# Minibinder mutations at a basic surface of an ArsR/SmtB family transcription factor

The site on this target, a metalloregulator of the ArsR/SmtB transcription factor family from Gammaproteobacteria, mixes charged and nonpolar chemistry. Lysines and arginines lie among proline, alanine and leucine on a helical face, beside strands bearing methionine and aromatic rings. A binder has to cover the nonpolar surface while leaving the charges paired or solvated.

Target sequence: MSPLSFYKCLADDTRLKILLLLVTHKSLCVCDLIDALSLSQPKISRHLADLRKCNVVEAQRQGKWMYYQLHTGLPEWAQRVLKTTEQANQDYMQEAYNRLEHAMSNNCQETSS

Starting minibinder, 93 residues: SPKLSEAEGRRALNRLVYDAFNEMVLAGPEAKTIKGVVKAADRVLERMSRLISKALLEKFFEEIVEQFAEAVEDEDKEEARKELRKLRKKYLN

Predicted complex (target, then binder):
């Protein structure tokens, strides 16, 4: 992964927020992301497809549900960029963190049926 | 088997749409083009047409159009709606 392609992948408000949520929460389903970002499923899915194409996110099916995490092949320098960005910019993420905290107490805690 | 009730039909629709958008994520950018979303919607409508009555499918049709149109870029959404609505003739006429 080139640095340029990595930074181009981050250059979107929604994609950046998804990545920072995955830095702090390791693995999230689409419904977690919908609730945290207050966006529709089609919009979240569109951005996840873009993040998969740039190799920063990977998907894993667990029963009925699809979960997303940072790509395991993400270089150490790229992981450090994301972690540093999150640590220095928690105010940028505050609404998303608040929504996710409330959602996880009430949502997506169902295992596969 | 008898056709699904409205409540059962709603649950089936929600599942099929969820799966369709997850497949879109796995397939990448080609799936979010107008052609890609029409193809995905066509598959959802085909499955629903086997599970529920035409009357109930008529009730869900515009919702399906709006959900799949939402997956394309903003400048393409109106054209996507136009193309998606052409599926009405295939399943409701």

Helix 1 of the binder meets the target through residues including Y18, F21, N22, V25 and L26. Binder E70 rests against target P42 and K43, while binder loop residues K32 and E73 form salt bridges with target D50 and R46, respectively.

All structures and binding changes here are computed, and none is confirmed by measurement. Each candidate adds a binder mutation to the running best, initially the starting design.

## K32R

As a result of K32R, predicted affinity toward the target rises. The lysine in this binder loop lies against target R46 and pairs with target D50. Arginine keeps the salt bridge but rests on target A49 instead. Elsewhere, binder D74 gains a salt bridge with target R46, and binder P29 loses contact with target K53. The flat guanidinium group may suit this helical face, and the added charge pair may also help. K32R is carried forward.

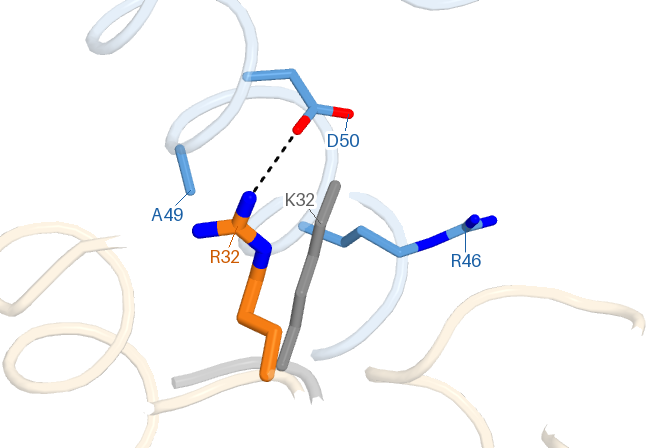
K32R beside target R46, A49 and D50, with the old side chain gray, the new one orange and target residues blue. These views use one predicted model apiece and draw its polar contacts as dashes; the text counts only contacts that most of the models share.

## N22Y

The binder receives N22Y, and the predicted outcome is a large decline in binding. The helix 1 asparagine contacts target M66 and hydrogen bonds to target Y68. With tyrosine, the complex cannot be modelled reliably. The ring is probably too bulky for the space against the target strands.

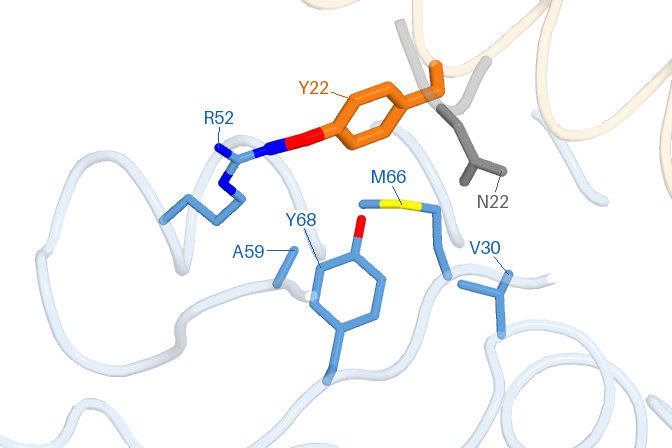
N22Y with target V30, R52, A59, M66 and Y68.

## V72E

Versus the running best, V72E is predicted to bind worse. The loop valine only grazes target R46, and the glutamate candidate has no dependable binding geometry. An acid near an arginine might look attractive, and so marginal an original contact does not explain the loss.

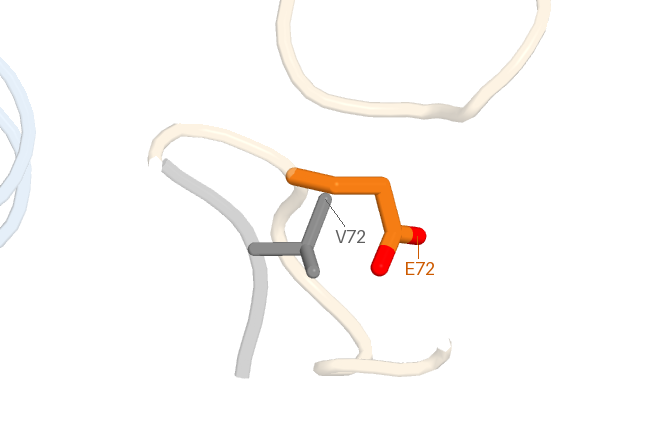
V72E, with no target residue near enough to be drawn.

## E23W

E23W costs the binder predicted affinity. The glutamate on helix 1 forms a salt bridge with target R61, whereas tryptophan finds no lasting partner. The bridge between binder D74 and target R46 also disappears. The loss of charge pairing, with no packing in exchange, plausibly accounts for the decline.

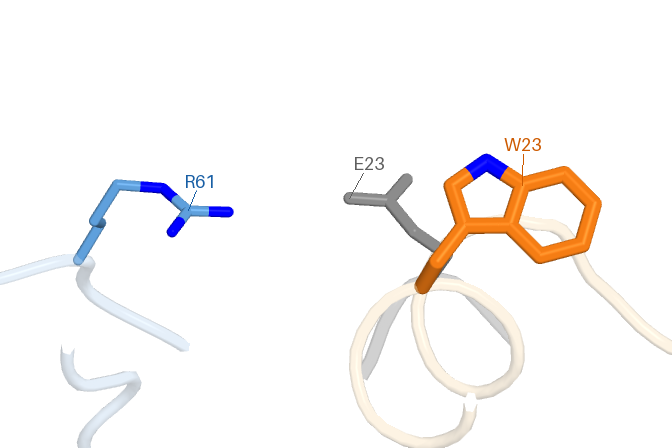
E23W next to target R61.

## N22W

The next mutation is N22W, and computed binding falls steeply. In place of the asparagine's contacts with target M66 and Y68, there is no well-defined interface. Tryptophan fares like tyrosine, strengthening the inference that this position lacks room for a large ring.

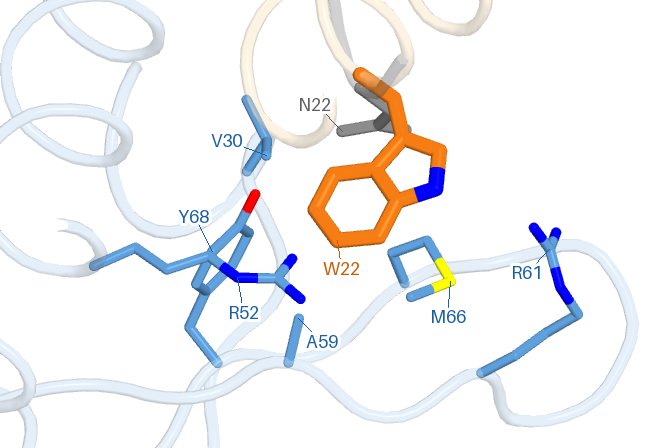
N22W among target V30, R52, A59, R61, M66 and Y68.

## F21Y

Compared with the running best, F21Y is expected to bind far worse. The helix 1 phenylalanine lies against target Q41 and P42, but the tyrosine candidate cannot be placed with confidence. Tyrosine adds only a hydroxyl, which may crowd the target helix or become buried without a hydrogen-bond partner.

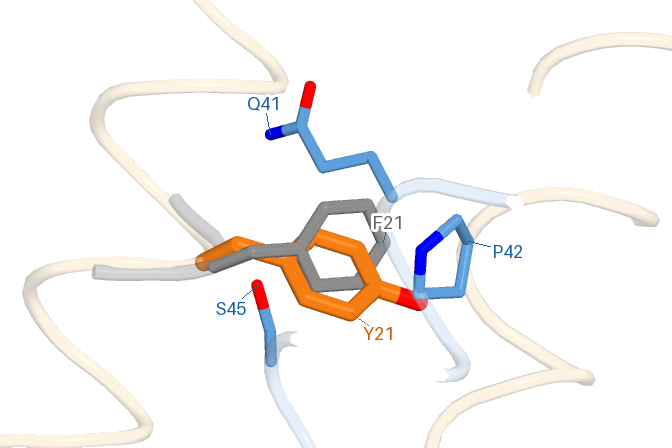
F21Y with target Q41, P42 and S45.

## V25L

As a result of V25L, much predicted affinity is lost. This helix 1 valine fits against target S45, L48 and Y68, and its backbone hydrogen bonds to target R52. Leucine yields no reliable bound arrangement. Both side chains are nonpolar, so shape is the likely issue: leucine reaches farther than the compact, β-branched valine.

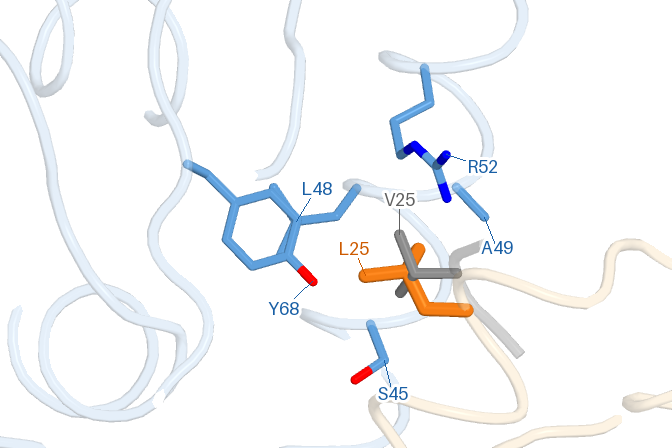
V25L among target S45, L48, A49, R52 and Y68.

## E70R

E70R reverses a charge on binder helix 3, and the modelled outcome is a large decline. In the running best, the glutamate contacts target P42 and forms a salt bridge with target K43. With arginine, the binder's placement is uncertain, probably because attraction to that lysine turns into repulsion.

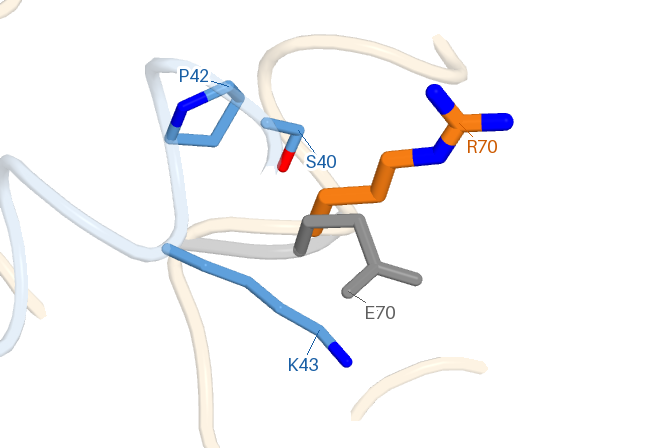
E70R near target S40, P42 and K43.

## F21V

Against the running best, F21V is predicted to bind much more weakly. Valine removes the ring that covers target Q41 and P42, and no convincing complex emerges. It is probably too short to fill that space. Together with F21Y, this suggests a need for both the reach and the nonpolar tip of phenylalanine.

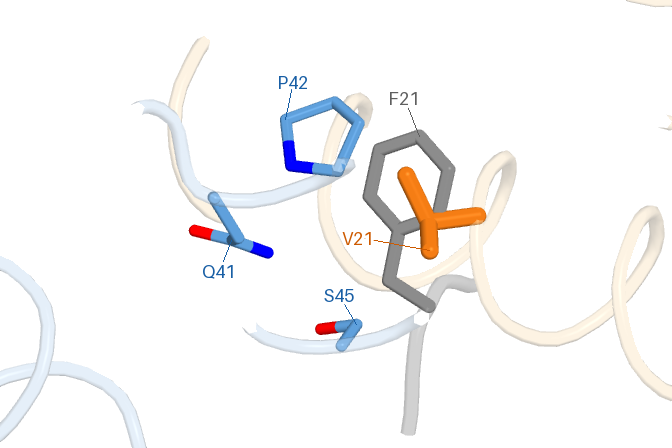
F21V beside target Q41, P42 and S45.

## V17L

V17L brings a large gain in predicted affinity. Valine and leucine alike only brush target Q41 from helix 1, so direct contact does not explain the gain. Nearby, binder Y18 gains packing against target V30, and binder V25 against target R52. Leucine favors helical structure more than valine does and may help seat the helix. V17L joins K32R in the running best.

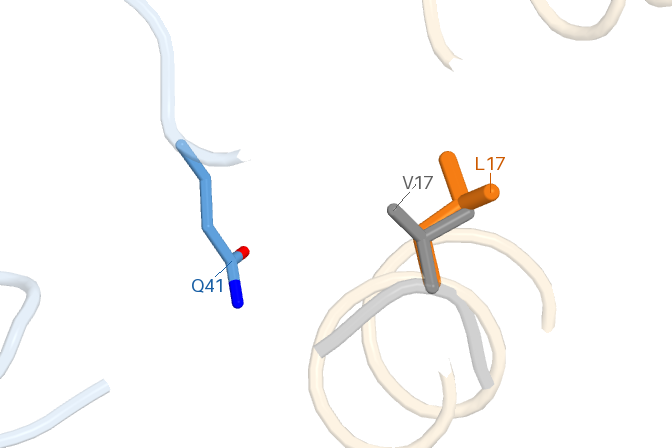
V17L near target Q41.

## A71D

The binder takes A71D on helix 3, and predicted binding drops sharply. The alanine makes only glancing contact with target P42 and R46, and the aspartate candidate has no trustworthy docked position. Despite the nearby arginine, a larger, charged group may be hard to accommodate here. Aspartate may also weaken the helix.

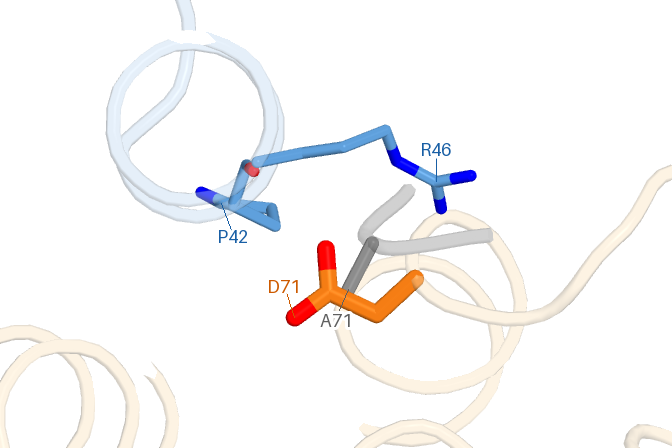
A71D with target P42 and R46.

## N22S

Versus the running best, N22S is computed to bind better. At this stage the asparagine simply rests against target M66, and serine does the same, so the contacts leave the gain unexplained. A tight space would fit the whole series, with small serine favored and tyrosine and tryptophan strongly disfavored. N22S is retained.

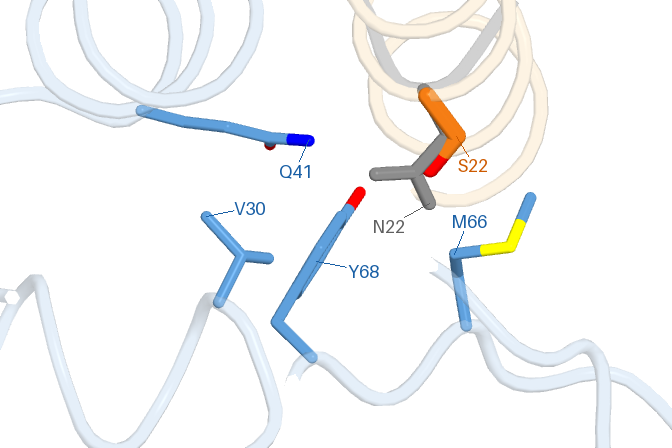
N22S with target V30, Q41, M66 and Y68.

## L26D

With L26D, predicted affinity falls greatly. The helix 1 leucine packs against target R52 and M66, and its backbone hydrogen bonds to the same arginine. Aspartate leaves the binding geometry unresolved. Although it could in principle pair with target R52, a short carboxylate side chain is probably a poor cover for the nonpolar methionine.

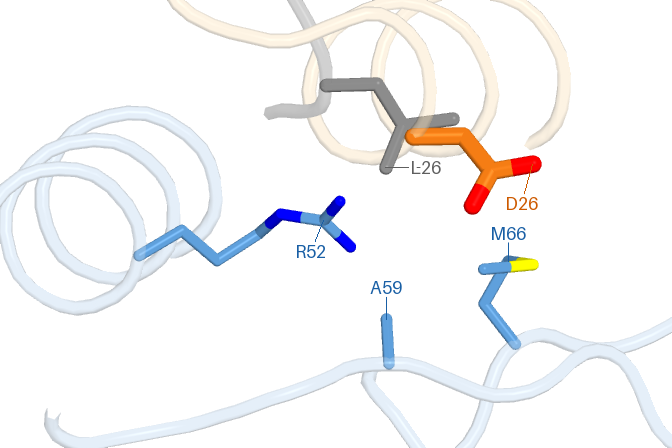
L26D beside target R52, A59 and M66.

## Q67F

Q67F is introduced on binder helix 3, and the expected result is a large decline in binding. The glutamine leans on target P42, while the phenylalanine candidate gives no reliable complex. Aromatic rings often pack well on proline, but binder F21 already contacts this one, and another ring may crowd it.

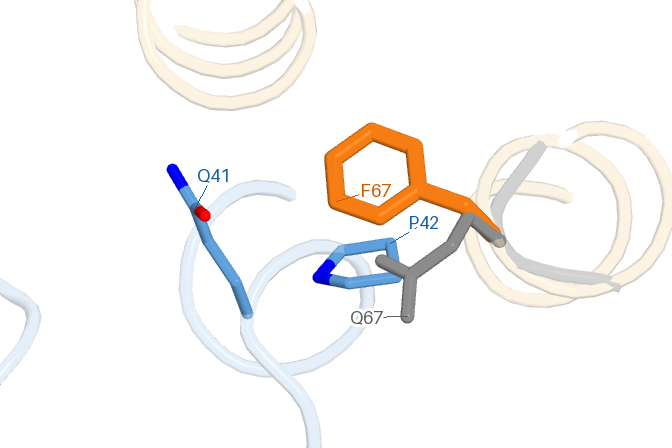
Q67F laid onto the earlier design's pose, with target Q41 and P42.

## R32F

Relative to the running best, R32F is predicted to bind better. The loop arginine now contacts target R46 and A49 and pairs with target D50. Phenylalanine gives up the salt bridge but spreads across target S45, R46 and A49. Binder F21 also gains contact with target S45, and binder P29 with target A49 and K53, while binder L26 stops packing against target R52.

The progression from lysine through arginine to phenylalanine suggests that flat packing surface matters more here than charge. Phenylalanine is carried forward.

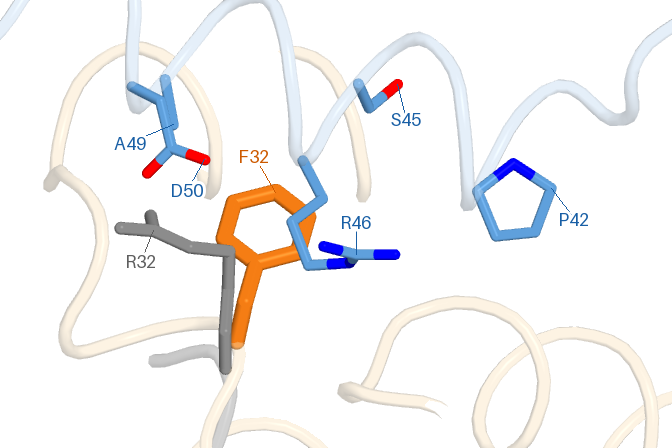
R32F with target P42, S45, R46, A49 and D50.

## L26V

As a result of L26V, predicted affinity is about unchanged. Valine keeps the backbone hydrogen bond to target R52 but loses contact with target M66, while binder V25 gains packing against target R52. These shifts may offset each other, and the contrast with aspartate suggests that nonpolar character matters more than exact shape. The running best keeps leucine.

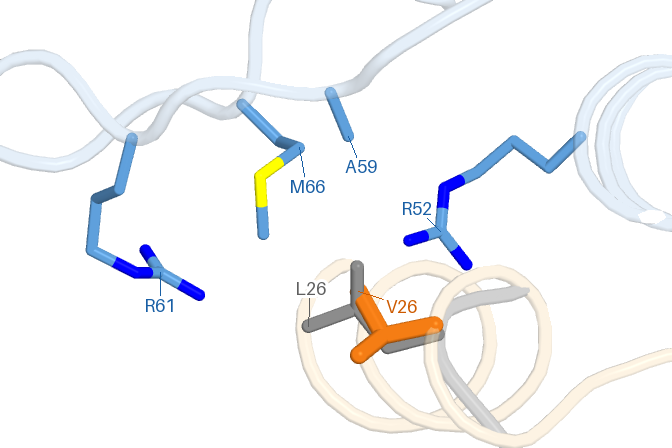
L26V near target R52, A59, R61 and M66.

## V17L+N22S+K32F

The best design overall differs from the start by V17L+N22S+K32F. It is predicted to bind far better, and its interface is modelled with confidence.

Final sequence: SPKLSEAEGRRALNRLLYDAFSEMVLAGPEAFTIKGVVKAADRVLERMSRLISKALLEKFFEEIVEQFAEAVEDEDKEEARKELRKLRKKYLN

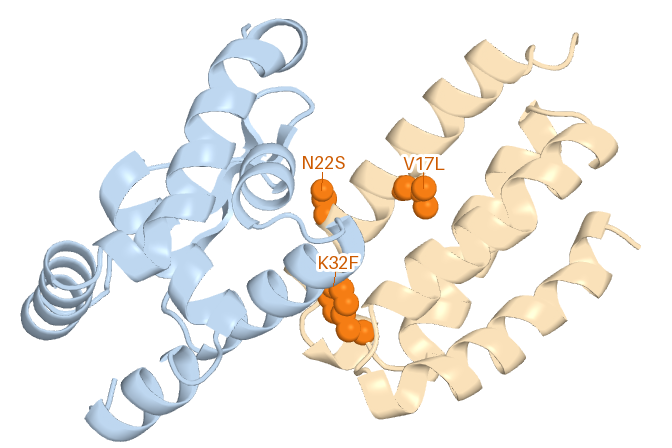
The final complex, with the target pale blue, the binder pale orange and side chains that differ from the start as orange spheres.

## What the target asks of a binder

The predictions favor a closely fitted, largely nonpolar face on helix 1. Binder Y18 contacts target V30 and W65 and hydrogen bonds to the backbone of target M66. Binder position 21 favors phenylalanine over target Q41, P42 and S45, and position 25 compact valine against target S45, L48 and Y68. Leucine is preferred at binder position 17 and small serine at 22, while 26 accepts leucine or valine. In the adjoining loop, phenylalanine at 32 outranks either salt-bridging residue.

Binder Q67, E70 and A71 gather around target P42, and binder E73 pairs with target R46. The predictions favor keeping these residues, along with the glutamate at binder position 23. They disfavor large rings at binder positions 22 and 67, a hydroxyl or a short side chain at 21, extra length at 25 and positive charge at 70. Although the site is basic, new acids at binder positions 26, 71 and 72 all lower predicted binding, so local fit appears to be a better guide than overall charge.